A nanobody against a bacterial molybdenum-pterin-binding protein

We began with a nanobody modelled against the strands and adjoining loops of a bacterial molybdenum-pterin-binding protein, with all three of its CDR loops touching the surface. Every structure and every effect on binding that follows was computed, and none was measured.

The target: MIEAKISFINSHEGINLIEFTNEIQKFYMLSLELDENIKIHQKVNLSFKSTECLIHKERLNTSFINEFYVKIEAIFQGKIITIVRVKNEFCIFEAQISTKAFNNLNLTTNECIYVYINPSSLFIKEYLC

The starting nanobody: QVQLVETGGGLVQPGGSLRLSCAASGFTFDVYAIGWARQVPGKGLEWVSYIGTLGKARYQDSVKGRFTISRDNAKSTVYLQMNSLKPEDTAVYYCATLQYGYPGKVLFVSWGQGTQVTVSS

Co-folded model of the target and the binder:
């Protein structure tokens, strides 16, 4: 979970791109709903599914515009699925990838990597006071 | 439009203190990261300190333990308390809004006019 504030709302024809700030970082959520709690200054916890992470060792210019630069804290390798726990000074989360992809990426513990999240995959888990 | 106005600079002896203020207007202050950079004579611009939208403060190693950044969102003002000043702290200090560029890096976006700090031995 990632604590953030809503900083901008860009709406057109029922499609909303909500911008969040987390200290110095910005994140984006695509939403077809704009309830009364979605307003500038509103604090939230953001989340996403562990299966929807794009992982790369180098910085990418990609349509998955939510970027996390993180250190690999732990690797839980299974036969088919590998779970990679990552953290930085703002967040901690797990990415779930195929073990084939894990091997192709040659990931190791304590390595710094990039994780990308699609705006359509980011969601508000809870509103904070 | 966007305005950032620095005050509180001046001449001080080594070991002295100054408190810089930056009054902001023309934008939604509490959703911007904001901080200080300095232009040292004969050198490039360098970041000094910044404070994020959730209140996390960061400091360049050369000022850590001597400088303290804070923000008052109700007054749209950021402060830099500078203690134990040294001649190498002599610079024009700028208030600026910031964006994330890379871990340990920041991008300065909107700038004030600057305030001169002179530490004379």
């Amino acid at each position: 979970m990632i604590e953030a504030k809503i900083s901008f709302i860009n709406s057109h024809e029922g499609i909303n791109l909500i911008e969040f700030t987390n200290e110095i970082q910005k994140f984006y959520m695509l939403s077809l709903e704009l309830d009364e709690n979605i307003k500038i200054h509103q604090k939230v916890n953001l989340s996403f599914k562990s299966t929807e992470c794009l992982i790369h060792k180098e910085r990418l210019n990609t349509s998955f515009i939510n970027e996390f630069y993180v250190k690999i804290e732990a690797i839980f390798q299974g036969k088919i699925i590998t779970i990679v726990r990552v953290k930085n000074e703002f967040c901690i989360f797990e990415a779930q990838i195929s073990t084939k992809a894990f091997n192709n990426l040659n990931l190791t513990t304590n390595e710094c990597i990039y994780v990308y999240i699609n705006p359509s995959s980011l969601f508000i888990k809870e509103y904070l006071c | 439009q966007v305005q950032l106005v620095e005050t509180g600079g001046g001449l001080v002896q080594p070991g002295g203190s100054l408190r810089l203020s930056c009054a902001a207007s023309g934008f939604t202050f509490d959703v911007y990261a904001i901080g200080w950079a300095r232009q040292v004579p004969g050198k490039g611009l360098e970041w000094v300190s910044y404070i994020g939208t959730l209140g996390k403060a960061r400091y360049q190693d050369s000022v850590k333990g001597r400088f303290t950044i804070s923000r008052d969102n109700a007054k749209s003002t950021v402060y830099l308390q500078m203690n134990s000043l040294k001649p190498e702290d002599t610079a024009v200090y700028y208030c600026a809004t910031l964006q994330y560029g890379y871990p340990g890096k920041v991008l300065f976006v909107s700038w004030g006019q600057g305030t001169q700090v002179t530490v004379s031995s």

Residues are numbered sequentially along each chain, without an antibody numbering scheme. In CDR1, the binder's D30 met target K5 and H41. In CDR2, binder residues T53 through K56 hydrogen-bonded to target E23 through their backbone, while K56 and R58 formed salt bridges with target E89. The binder's A33, Y50 and Y100 gathered around target I24, and CDR3 reached on to target R59 and Y69. Each variant was built on the best design so far, the current lead, and compared with it.

1. Applied to the starting design, D30Y was predicted to disfavor binding. The aspartate in CDR1 had made a salt bridge and a backbone hydrogen bond with target K5, and had hydrogen-bonded to target H41. With tyrosine, the nanobody could not be placed reliably. Putting a bulky neutral ring beside a lysine plausibly cost a useful charge pair, and the starting design remained the lead.

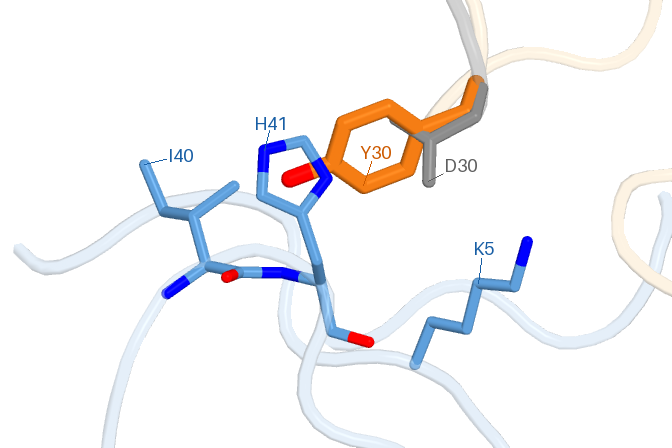
D30Y overlaid on the earlier pose near target K5, I40 and H41, with the old side chain in gray, the new one in orange and target residues in blue. Each close-up shows one of several predicted models, with close polar atoms joined by dashes; the discussion ignores those that don't recur across predictions.

2. Y50F with L54Y was strongly unfavorable for predicted binding. Both sites lay in CDR2, where Y50 had rested against target I24 and L54 against target E3, K5 and E23. One mutation removed a hydroxyl and the other introduced a large ring with a polar tip. No dependable arrangement of the complex emerged, so we could not tell which mattered. Neither was kept.

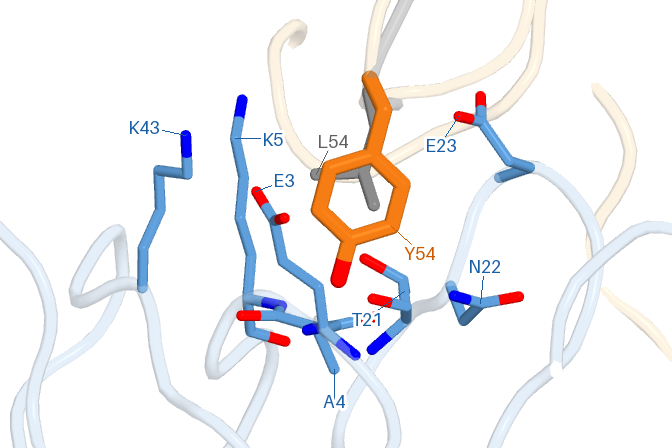
L54Y overlaid on the earlier pose, with target residues including E3, K5, E23 and K43.

3. A33S and K56Y together were expected to weaken the complex greatly. In CDR1, A33 had touched target I24, and in CDR2, K56 had lain along target E23 while pairing with E89. Placing a hydroxyl beside a hydrophobic residue could have hurt, as could losing the salt bridge, but the variant's position was too uncertain to say. The lead stayed as it was.

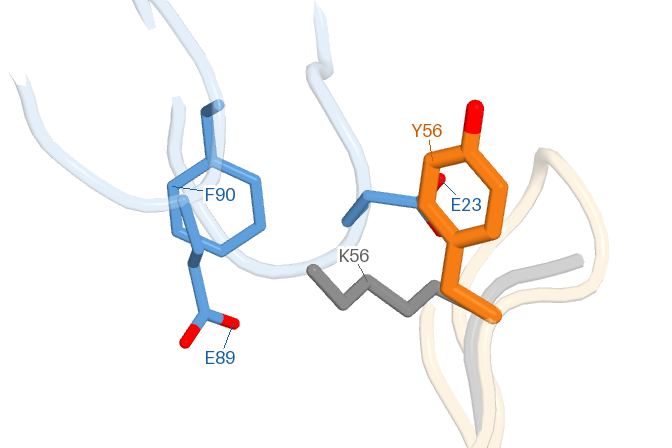
K56Y overlaid on the earlier pose beside target E23, E89 and F90.

4. Applied to the current lead, T53S with Y100T strongly favored binding in the prediction. Serine 53 in CDR2 kept threonine's hydrogen bonds to target K5, T21 and E23, giving up only its packing against T21. In CDR3, Y100 had lain against target I24 and Q25 and bonded to the I24 backbone, whereas threonine only grazed them in this model. Meanwhile CDR1 adjusted: V31 gained a backbone hydrogen bond to target T21 and took over from D30 in packing against target H41, and Y32 reached target S7. Perhaps smaller side chains let the loops settle better, though neither mutation was tested alone. This variant became the lead.

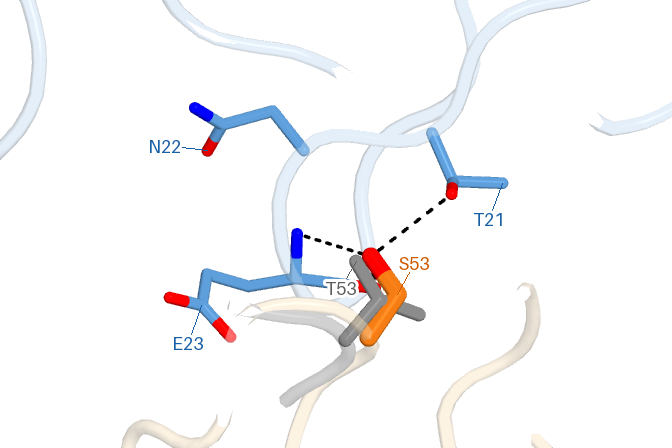
T53S beside target T21, N22 and E23.

5. Y50W with P103K was computed to be favorable for binding. Where tyrosine 50 had touched only target I24, tryptophan spanned E23, I24 and F90, and the binder's K56 also gained contact with F90. In CDR3, proline 103 had been lying against target Y69 and Y114, and lysine retained the packing with Y69. Broader coverage of a hydrophobic patch by the indole was a plausible explanation, but the credit belonged to the pair. Both were carried forward.

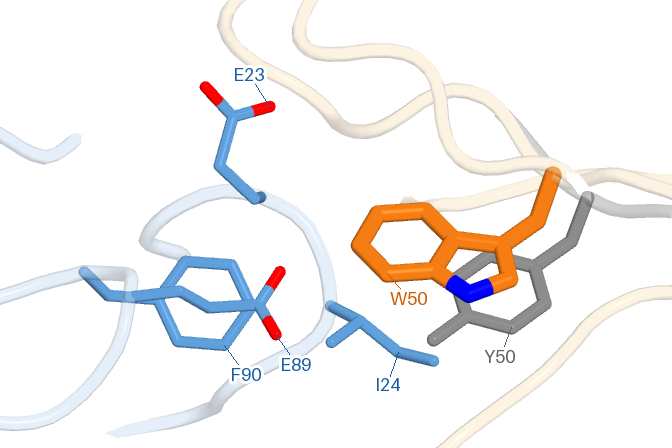
Y50W among target E23, I24, E89 and F90.

6. L107E was expected to strengthen the complex with the target. Neither leucine nor glutamate at this CDR3 position made a lasting contact with the target, so the contacts did not explain the gain. An effect on loop shape or longer-range electrostatics was possible. The mutation joined the lead.

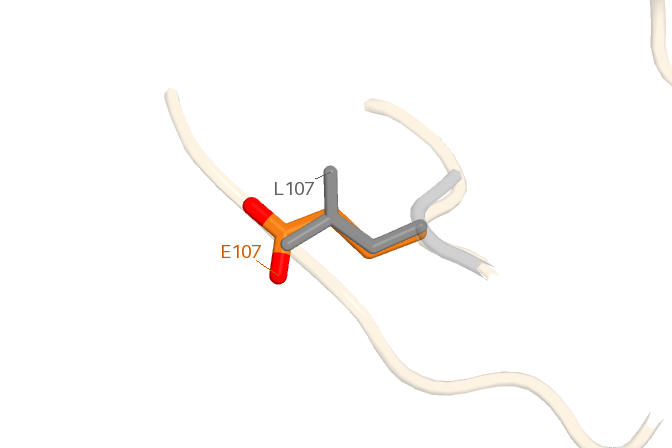
L107E, with no target residue near enough to be drawn.

7. Applied to the current lead, L54F was predicted to be about binding-neutral. Phenylalanine kept leucine's contacts with target E3, A4, K5 and E23 and extended to K43. In CDR3, Q99 gained a hydrogen bond to target K26, and T100 settled against target I24. However, binder D30 lost its salt bridge and hydrogen bond to target K5, and binder S53 lost its backbone pairing with target E23. Gains and losses seemed to cancel, and leucine stayed.

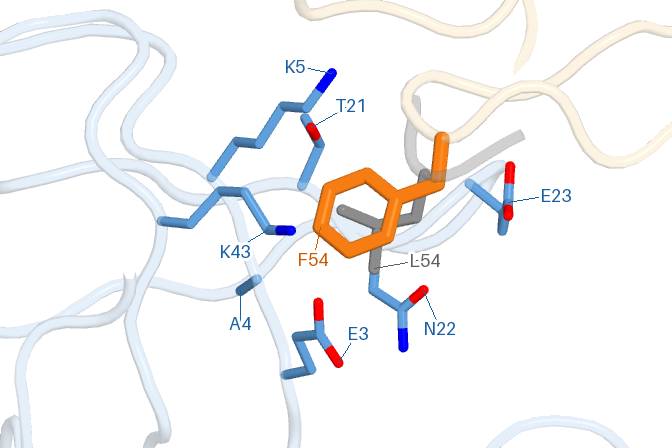
L54F with target residues including E3, A4, K5, E23 and K43.

8. L54F with V106P was roughly neutral for modelled binding. The ring again reached target K43, and now N22, while the same bonds from binder D30 and S53 disappeared. In CDR3, proline gave up valine's contact with target I24, but T100 moved against that residue, Q99 met target K26, and E107 formed a salt bridge with target R59. This looked like another even trade, and the lead was unchanged.

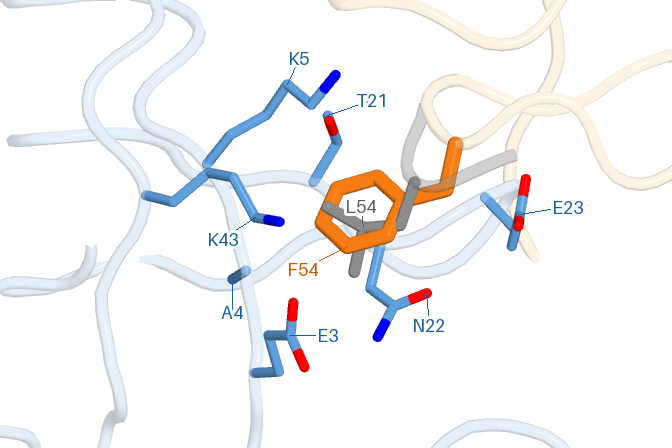
L54F with target residues including K5, N22, E23 and K43.

9. G52R and L54I, both in CDR2, were expected to weaken the complex severely. Glycine 52 had hardly reached target E23, and arginine formed a salt bridge with it. Isoleucine 54, though, lost leucine's contacts with target E3, A4 and K5 and only brushed E23. CDR1 picked up some new contacts but lost the bonds from D30 to target K5 and from V31 to target T21. The new salt bridge apparently could not pay for the rearrangement around it, and both mutations were dropped.

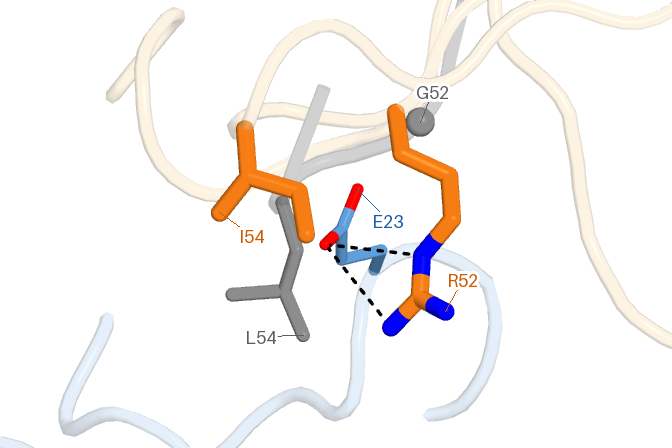
L54I and G52R beside target E23, with the earlier binder overlaid on the new pose.

10. Applied to the current lead, I34M with L54F was close to binding-neutral in the prediction. Position 34 in CDR1 had no persistent contact with the target as either residue. Phenylalanine 54 added target N22 and K43, and binder T100 leaned on target I24. In exchange, binder D30 again let go of target K5, and binder K56 lost its hydrogen bond to the backbone of target E89. Neither mutation was adopted.

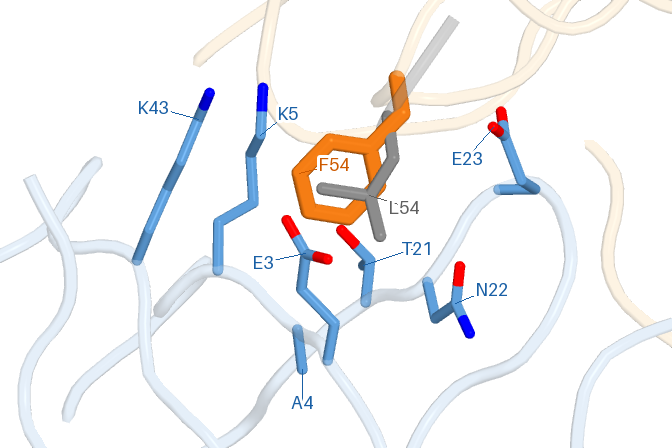
L54F with target residues including E3, K5, N22, E23 and K43.

11. L54I on its own was unfavorable for predicted binding. Isoleucine retained contact with target E3 and E23, including the backbone hydrogen bond, but no longer reached A4 or K5. The two side chains have the same size and similar hydrophobicity, so shape was the likely cause: a branch next to the backbone seemed to fit this surface less well. Leucine remained.

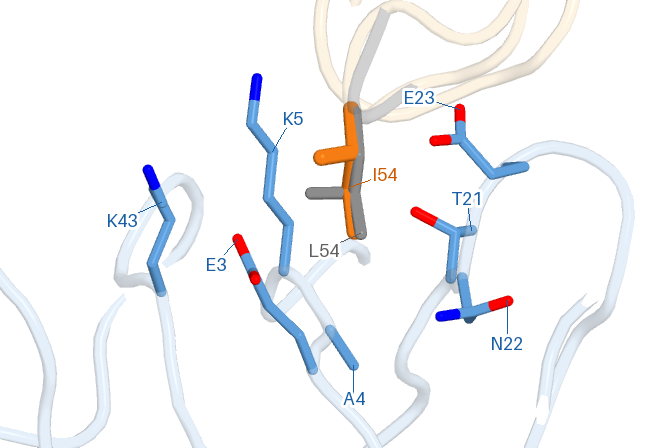
L54I with target residues including E3, A4, K5 and E23.

12. Y102Q was expected to leave the complex essentially unchanged. Tyrosine and glutamine at this CDR3 position both lay against target R59, and binder T100 gained some packing with target I24. The contact with arginine apparently did not need an aromatic ring. With no clear gain, the lead kept its tyrosine.

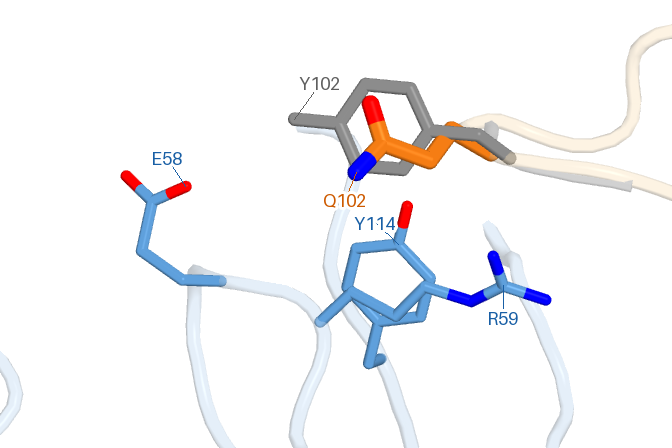
Y102Q near target E58, R59 and Y114.

13. Applied to the current lead, A33Y with W50V was predicted to disfavor binding heavily. Both original residues had touched target I24, and W50 had also covered target E23 and F90. The variant gave no trustworthy placement. Tyrosine might have crowded a space suited to alanine, or valine might have left the patch under tryptophan uncovered. The pair was set aside.

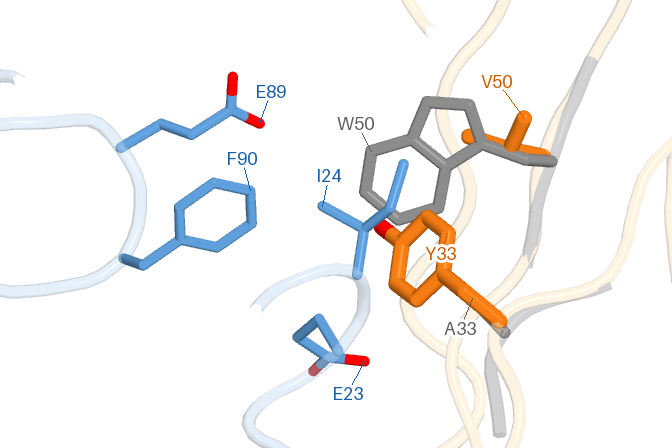
A33Y and W50V overlaid on the earlier pose beside target E23, I24, E89 and F90.

14. D30E with L54I was computed to be highly unfavorable for binding. Glutamate preserved the charge, yet lost aspartate's bonds to target K5 and H41 and merely rested against H41. Isoleucine also lost touch with target K5. Binder G52 and S53 gained contacts with target E23, but V31 and Y32 shed contacts with target T21, H41 and S7. Since L54I alone had done less harm, the longer acid probably added to the damage. Neither was kept.

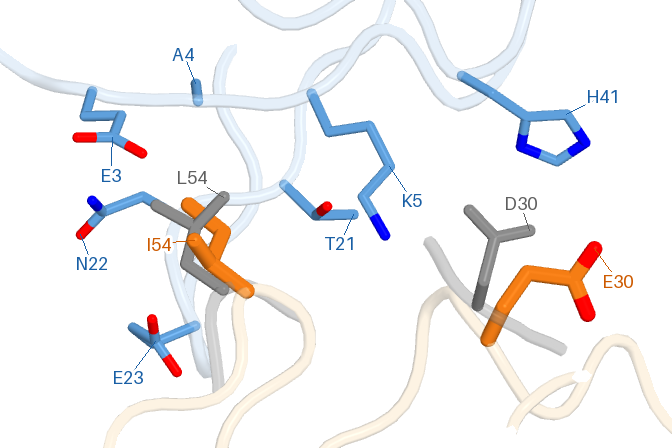
L54I and D30E with target residues including K5, T21, E23 and H41.

15. L98F and Q99T, neighbors in CDR3, were expected to leave the complex about as stable as before. Phenylalanine lay against target I24 as leucine had, and threonine, like glutamine, only skimmed target I24 and K26. Binder T100 also gained packing with I24. This stretch seemed to tolerate both changes without profiting, and the lead stood.

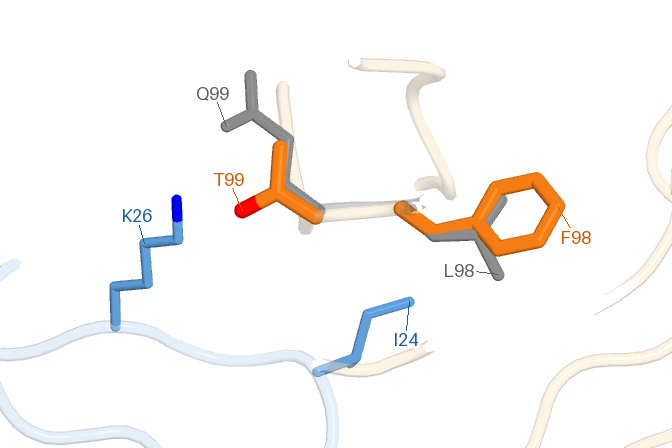
L98F and Q99T near target I24 and K26.

16. Applied to the current lead, V31L with S53G strongly disfavored modelled binding. Leucine 31 still touched target K5, S7 and H41, but met T21 without valine's backbone hydrogen bond. Glycine 53, lacking a hydroxyl, lost serine's side-chain bonds to target T21 and the E23 backbone. Binder Y32 also came away from target S7, E19 and T21, although L54 gained contact with target N22. Disruption of the polar network around T21 was a likely cause, and either mutation could have contributed. Both were discarded.

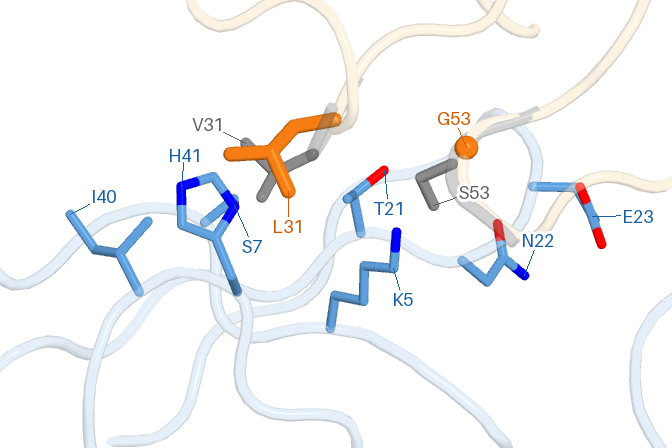
V31L and S53G with target residues including K5, S7, T21, E23 and H41.

The best design overall was therefore variant 6, which carried Y50W, T53S, Y100T, P103K and L107E. It was predicted to bind far better than the start, and its interface was modelled with confidence. In that model, binder T100 hydrogen-bonded to the backbone of target I24, and the backbone of binder K103 bonded to target Y114.

The final nanobody: QVQLVETGGGLVQPGGSLRLSCAASGFTFDVYAIGWARQVPGKGLEWVSWIGSLGKARYQDSVKGRFTISRDNAKSTVYLQMNSLKPEDTAVYYCATLQTGYKGKVEFVSWGQGTQVTVSS

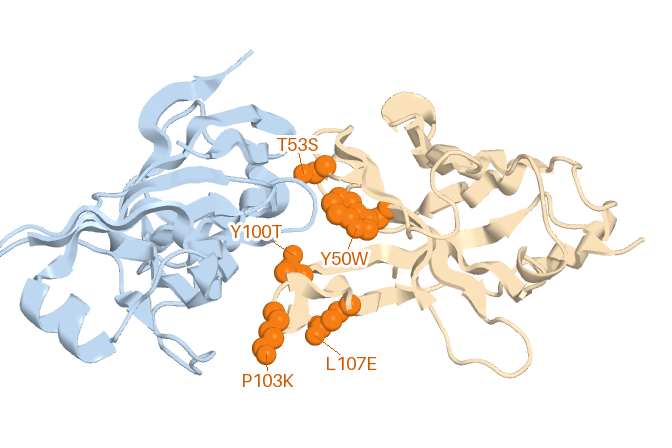
The whole final complex, with the target in pale blue, the binder in pale orange and the side chains that differ from the start as orange spheres.

So what did this target want from a binder? The predictions favored a CDR2 backbone hydrogen-bonded around target E23, with a small hydroxyl-bearing residue at binder position 53 reaching target T21. They favored leucine at 54, with phenylalanine an even trade, and a short acid at 30 facing target K5 and H41, supported by the binder's V31 and Y32. Around target I24 and F90, the preferred design had a broad aromatic at 50 and a small nonpolar residue at 33, while positive charges at 56 and 58 met target E89. CDR3 did best with T100, K103 and E107, and tolerated the changes tried at 98, 99, 102 and 106.

The predictions argued against tyrosine at 30 and isoleucine at 54. With less certainty, because these mutations came in pairs, they also argued against lengthening 30 or 31, serine or tyrosine at 33, phenylalanine or valine at 50, arginine at 52, glycine at 53, and tyrosine at 54 or 56. New contacts brought no predicted benefit when they came at the expense of the hydrogen bonds and salt bridge around target K5 and T21.